User: The target is a bacterial toxin, or possibly one domain of it: MKPFHWNPTKNQQLITQRGLSFDEIVQAIAQGQLLDVIEHPNTEQYSHQKIFIVKIKDYVYLVPFVENESEIFLKTIIPSRKMKKKYLGG
The starting binder is a nanobody: QVQLVESGGGSVQAGGSLRLSCAASGKLSSIYILGWFRQAPGKEREGVAALATLGGNTYYADSVKGRFTVSLDNAKNTVYLQMNSLKPEDTALYYCAAGLYSLSLRFTAERYDYWGQGTQVTVSA

A model of the two together, with the target as the first chain:
Amino acid sequence: MKPFHWNPTKNQQLITQRGLSFDEIVQAIAQGQLLDVIEHPNTEQYSHQKIFIVKIKDYVYLVPFVENESEIFLKTIIPSRKMKKKYLGG
Amino acid sequence: QVQLVESGGGSVQAGGSLRLSCAASGKLSSIYILGWFRQAPGKEREGVAALATLGGNTYYADSVKGRFTVSLDNAKNTVYLQMNSLKPEDTALYYCAAGLYSLSLRFTAERYDYWGQGTQVTVSA
Repeated sequence: MKPFHWNPTKNQQLITQRGLSFDEIVQAIAQGQLLDVIEHPNTEQYSHQKIFIVKIKDYVYLVPFVENESEIFLKTIIPSRKMKKKYLGG
Repeated sequence: QVQLVESGGGSVQAGGSLRLSCAASGKLSSIYILGWFRQAPGKEREGVAALATLGGNTYYADSVKGRFTVSLDNAKNTVYLQMNSLKPEDTALYYCAAGLYSLSLRFTAERYDYWGQGTQVTVSA
């Protein structure tokens, strides 16, 4: 599989603000906690972006990303009550 | 562009085993789910097994759990379906499929983007 990359400054902001890092996302995916891969709903503005739906502990996160033949670049981590309800039932 | 070519089908008596192979080629870097489907005459195509390319999770239809095993050889880009304890109701044309999305709808054929031509499996009583 292609390597994962991200902006290190964004990663530090996520750690500080939400206590969660891209490293934890990658580990969750490796441990089988990837629930879905979906198209970005705003295809006019974000036509080349996809979203990982990832479970960590008892919550669900949206991880928008872009990709090419060589890499996957993670953009951010967004906790989602809507997606927790959809994928975990509530 | 992804091409999928199945092989390994054939005839076997009930209780026997077969291993199907699916050689994948082309632009594989954005494939997130690999699946096996089957279609018996007069029936709808049904999902049998699937494998997530990230994390390696495997999924099985209830009718094949404990008998079938899906696996991926990344070095050869080949998906396998090991079928043990075969029954006459396993008789079908088996298809390999690859998807850009939809791990959660892994047994919904319409969610897969690329398909092989199929390989016939026939199980006699």
Where does it sit?

Reply: On a face built from target strands, including Leu35 to Glu39, Lys50, Phe52, Phe65 and Glu67, bordered by helical Ile29 and loop residues Met1, Gly32 and Leu34. All three CDR loops reach it. Numbering is sequential along each chain, without an antibody scheme. Every structure and binding outcome here is computed, and none is measured. Each mutant is compared with the reference, the best design so far.

User: If the binder's Ser104 is changed to Pro, does binding suffer?

Reply: Yes, predicted binding suffers badly. Ser104, in CDR3, hydrogen-bonds to target Asp36, and the mutant has no reliable pose. Proline removes the hydroxyl and constrains the backbone, and either could be responsible.

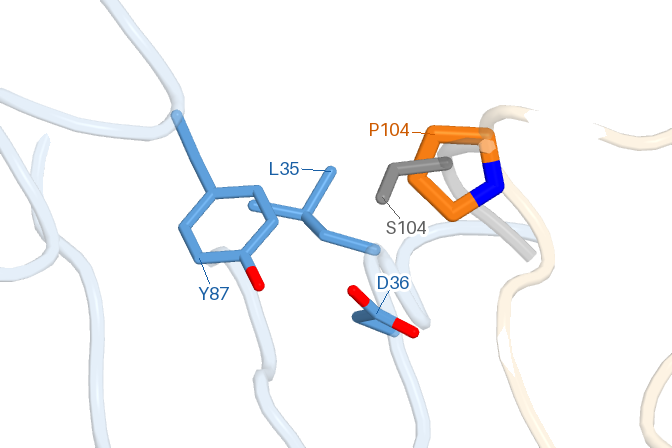
Ser104 to Pro near target Leu35, Asp36 and Tyr87, with the old side chain gray, the new one orange and target residues blue. The close-ups each come from a single predicted structure, whose polar contacts are dashed; a bond that most other predictions lack is treated as absent in the text.

User: Does Tyr32 to Pro, in CDR1, weaken or strengthen the grip?

Reply: It greatly weakens the predicted grip. Tyr32 lies against target Val37, Phe52, Phe65 and Glu67, and hydrogen-bonds to that glutamate. Proline offers neither the aromatic surface nor the hydroxyl, and no convincing complex emerges.

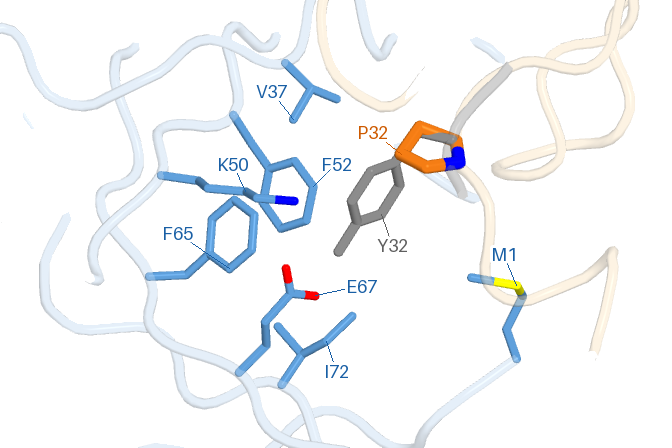
Tyr32 to Pro, overlaid on the reference pose, near target Val37, Phe52, Phe65 and Glu67.

User: Does the Tyr32 to Ala mutant bind less or more avidly than the reference?

Reply: Far less avidly, as modelled, again without a dependable pose. Alanine is much easier on a backbone than proline, so the lost side chain probably matters in itself.

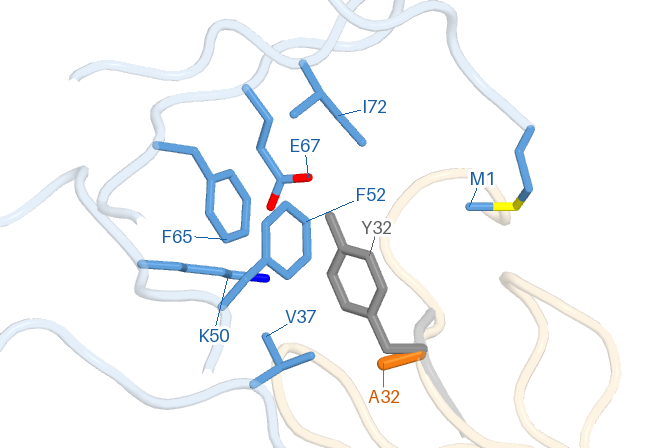
Tyr32 to Ala, overlaid on the reference pose, near target Val37, Phe52 and Phe65.

User: Before I order Tyr32 to Lys, does it hurt binding?

Reply: Yes, severely, in the prediction. Lysine could in principle pair with target Glu67, but the mutant's placement is uncertain. A flexible, charged chain is probably a poor cover for the nonpolar residues alongside.

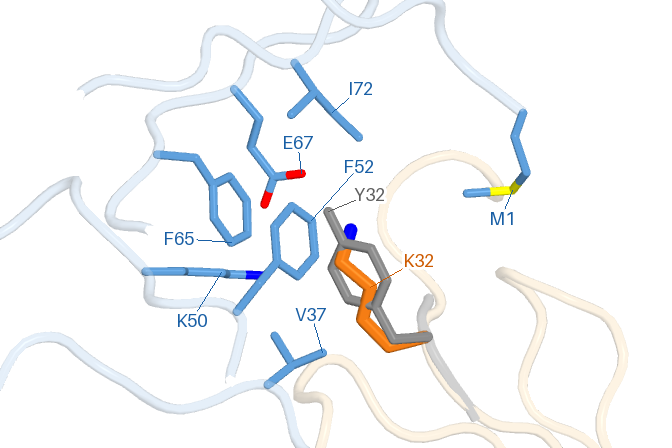
Tyr32 to Lys, overlaid on the reference pose, near target Phe52, Phe65 and Glu67.

User: Would the nanobody bind better or worse after Tyr32 to Asn?

Reply: Much worse, by prediction, with no settled pose. Asparagine can hydrogen-bond but is short and polar. Together, these substitutions suggest that the starting pose depends on a large ring against the target's hydrophobic patch.

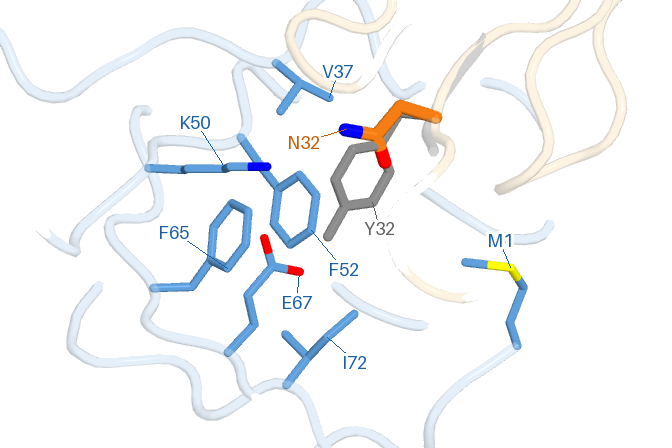
Tyr32 to Asn, overlaid on the reference pose, near target Val37, Phe65 and Glu67.

User: If Ser29 in CDR1 becomes Pro, does binding suffer?

Reply: No, predicted binding improves, and this mutant becomes the reference. Ser29 rests against target Lys2 and hydrogen-bonds to it through the backbone, whereas Pro29 only grazes Glu67. The pose shifts, however. The binder's Ser30 gains a backbone hydrogen bond to Glu67 and its Ile31 settles against Lys50 and Phe52, while Tyr32 leaves Val37, Phe52 and Phe65. Proline probably helps by shaping the loop, since it touches so little itself.

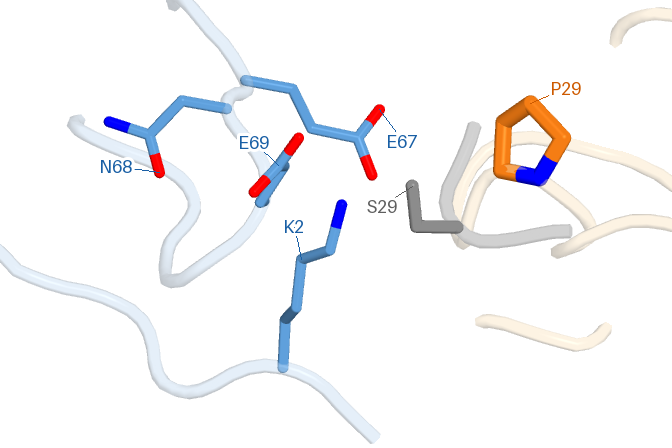
Ser29 to Pro near target Lys2, Glu67, Asn68 and Glu69.

User: Does Tyr101 to Trp, in CDR3, weaken or strengthen the grip?

Reply: It weakens the computed grip sharply. In the shifted pose, Tyr101 lies along target Leu34, Asp36 and Val37, hydrogen-bonds to the Leu34 backbone, and pairs backbone to backbone with Val37. Tryptophan keeps all of this, and the binder's Ile31 even gains contact with Val37. The contacts do not explain the drop, though the larger ring may fit less comfortably.

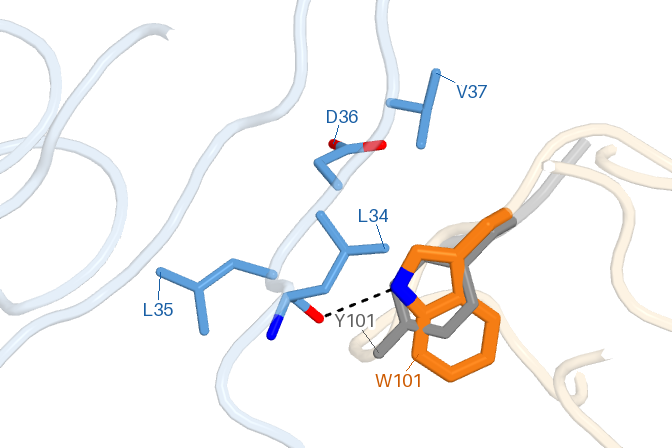
Tyr101 to Trp beside target Leu34, Leu35, Asp36 and Val37.

User: Does the Tyr101 to Phe mutant bind less or more avidly?

Reply: About equally, as predicted, so Tyr101 stays. Phenylalanine loses the hydrogen bond to the target's Leu34 backbone, but keeps the packing and the Val37 pairing and also touches Leu35. The hydroxyl appears dispensable.

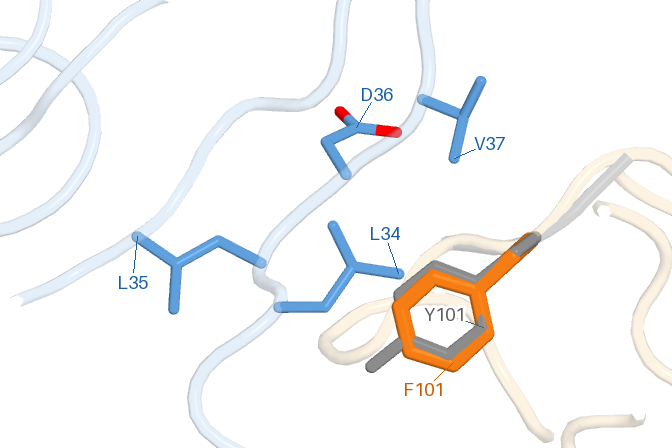
Tyr101 to Phe beside target Leu34, Leu35, Asp36 and Val37.

User: Before Ile31 to Tyr goes on the order sheet, does it hurt binding?

Reply: No, it is predicted to help, and it joins Pro29 in the reference. Ile31, in CDR1, contacts target Lys50, Phe52 and Phe65. Tyrosine gives up Phe52, keeps the others and reaches Val37 and Glu67. Its broad ring plausibly suits this mix of hydrophobic and long charged side chains, covering much of the patch that Tyr32 occupies in the starting pose.

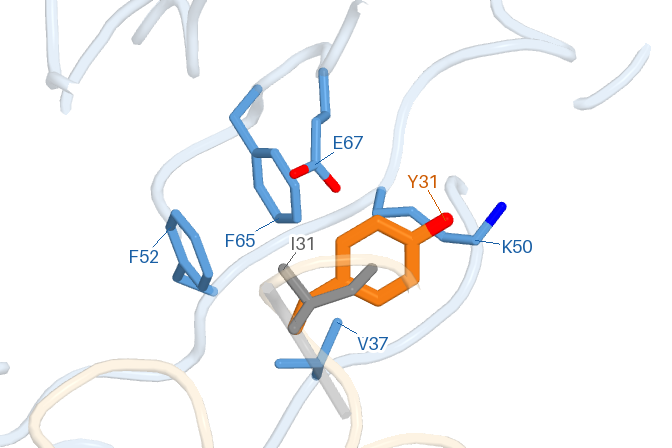
Ile31 to Tyr among target Val37, Lys50, Phe52, Phe65 and Glu67.

User: Would binding be better or worse after changing that Tyr31 to Gln?

Reply: Far worse, according to the prediction. Tyrosine's packing against target Val37, Lys50, Phe65 and Glu67 gives way to a complex with no trustworthy pose. Both isoleucine and tyrosine offer substantial nonpolar surface, which glutamine probably cannot match.

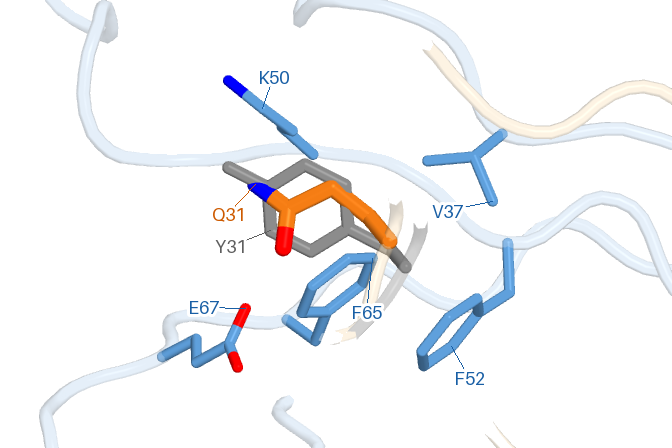
Tyr31 to Gln among target Val37, Lys50, Phe65 and Glu67.

User: With Tyr31 in place, would binding suffer from Tyr101 to Phe?

Reply: No, it is expected to hold roughly steady, and the reference is unchanged. Both rings run along target Leu34 to Val37 with the same backbone pairing. Only the hydrogen bond to Leu34 disappears, again at no evident cost.

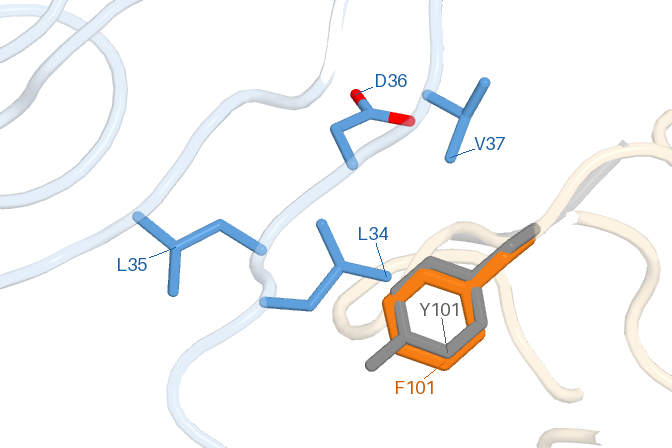
Tyr101 to Phe along target Leu34, Leu35, Asp36 and Val37.

User: Does Gly55 to Val, in CDR2, weaken or strengthen the grip?

Reply: It strengthens the modelled grip, and Val55 is carried forward. Glycine makes no consistent contact, while valine nestles against target Met1 and Ile29, probably burying more hydrophobic surface. In CDR3, the binder's Leu100 also gains contact with target Ile38, so some of the benefit may be indirect.

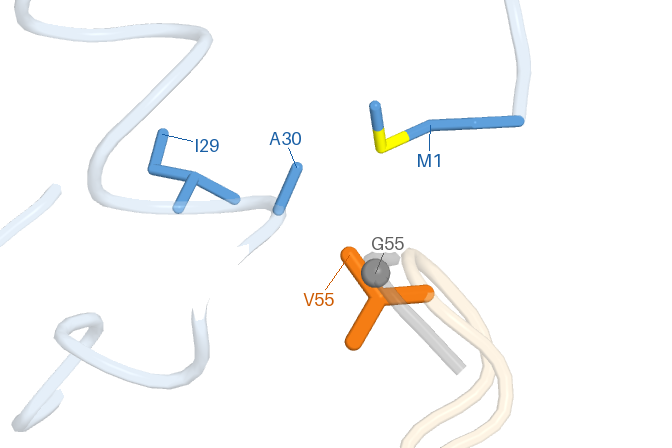
Gly55 to Val near target Met1, Ile29 and Ala30.

User: Does the neighbouring Leu54 to Arg substitution give less or more avid binding?

Reply: Far less avid, in the prediction. Leu54 sits among target Met1, Phe4, Ile29 and Phe52. Arginine keeps Met1 and Phe4 and hydrogen-bonds to the Lys2 backbone, but loses Ile29 and Phe52. That bond apparently cannot repay the lost packing and the cost of bringing a charge to an oily patch.

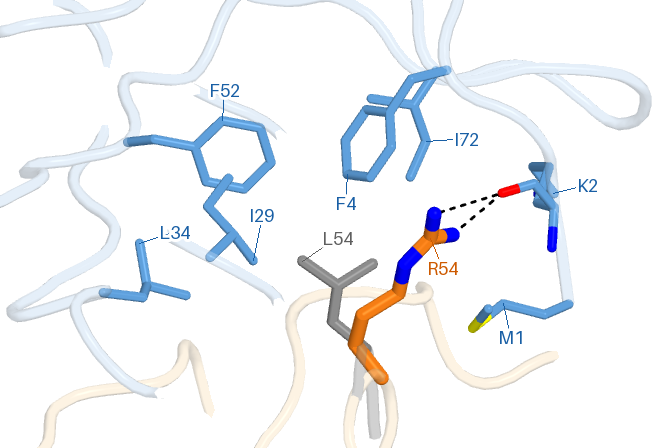
Leu54 to Arg among target Met1, Lys2, Phe4, Ile29 and Phe52.

User: Before I order Tyr101 to Met, does it hurt binding?

Reply: Yes, predicted binding suffers. Methionine preserves the backbone pairing with target Val37 and still touches Leu34 and Val37, but loses Leu35, Asp36 and the Leu34 hydrogen bond. Since phenylalanine manages without that bond and tryptophan fares poorly with it, a flat ring of moderate size seems to be what counts.

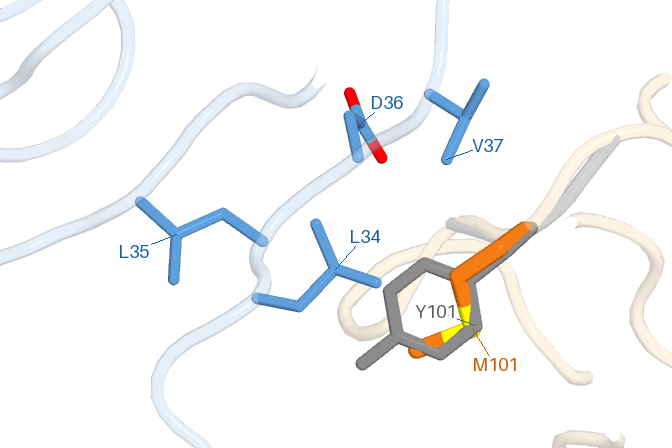
Tyr101 to Met beside target Leu34, Leu35, Asp36 and Val37.

User: Would the nanobody bind better or worse after Asn57 to Tyr, in CDR2?

Reply: Neither, predicted binding is similar, and Asn57 stays. Asparagine only brushes target Gly32, while tyrosine leans on Gln31 and Gly32 and hydrogen-bonds to the Ala30 backbone. The added contacts bring no clear gain, perhaps because they lie at the edge of the site.

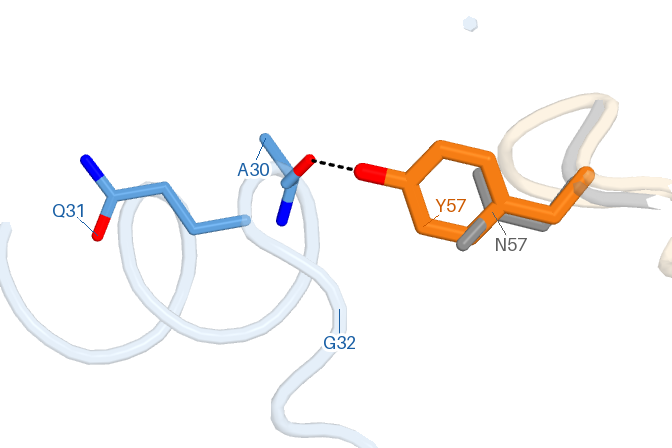
Asn57 to Tyr near target Ala30, Gln31 and Gly32.

User: If Ser102 in CDR3 becomes Val, does binding suffer?

Reply: Yes, predicted binding falls steeply. Serine hydrogen-bonds to target Asp36, whereas valine can only press against it. The binder's Arg111 also loses its salt bridge to Asp36 and its hydrogen bond to the Val37 backbone, and Leu100 comes away from Ile38. The small hydroxyl seems to support a wider polar network.

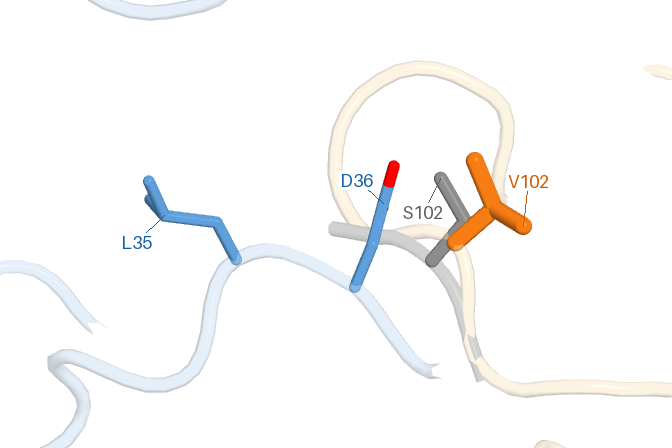
Ser102 to Val beside target Leu35 and Asp36.

User: Does Ser102 to Arg weaken or strengthen the grip?

Reply: It weakens the predicted grip, though less drastically than valine. Despite its positive charge, arginine forms no salt bridge with target Asp36 and merely skims Leu35 to Ile38. The binder's Leu103 gains a backbone hydrogen bond to Asp36, but serine's bond is gone, as are Arg111's links to Asp36 and Val37. Both larger side chains probably disturb the same network.

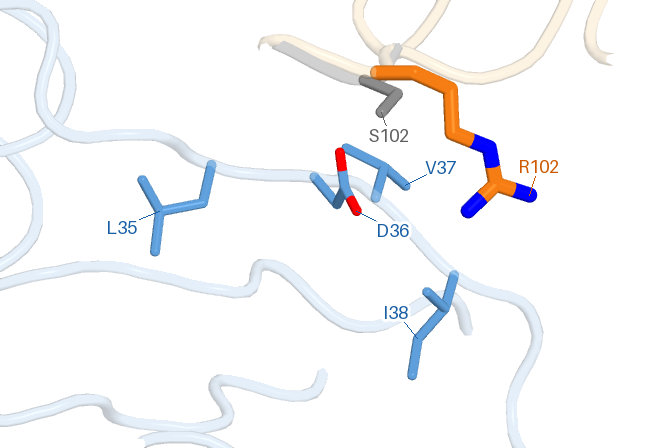
Ser102 to Arg beside target Leu35, Asp36, Val37 and Ile38.

User: Which design comes out best overall?

Reply: The one combining Ser29 to Pro, Ile31 to Tyr and Gly55 to Val. It is predicted to bind far better than the start, with a confidently modelled interface.
Its sequence is: QVQLVESGGGSVQAGGSLRLSCAASGKLPSYYILGWFRQAPGKEREGVAALATLVGNTYYADSVKGRFTVSLDNAKNTVYLQMNSLKPEDTALYYCAAGLYSLSLRFTAERYDYWGQGTQVTVSA

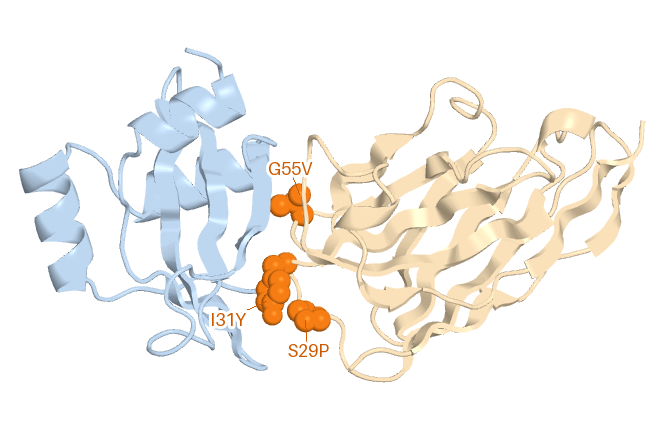
The whole final complex, with the target pale blue, the binder pale orange and the side chains that differ from the start as orange spheres.

User: So what does this target want from a binder?

Reply: The predictions favor an aromatic ring over the target's Val37 and Phe65, supplied by Tyr32 in the starting pose and Tyr31 in the final one. Pro29 appears to set up that later arrangement, in which Ser30 hydrogen-bonds to target Glu67. In CDR2, they favor aliphatic side chains, Leu54 and Val55, against the hydrophobic patch around target Met1 and Ile29.

In CDR3, they favor Tyr or Phe at 101, paired through the backbone with target Val37, and a small hydrogen-bonding Ser102 that shares Asp36 with the binder's Arg111. Leu100 and Leu103 add contacts along the same target strand, though neither is varied here.

They disfavor Gln at 31, Arg at 54, Trp or Met at 101, and Val or Arg at 102, as well as Pro at 104 and Pro, Ala, Lys or Asn at 32 in the starting pose. Extra contacts alone, as with Tyr57, need not improve predicted binding.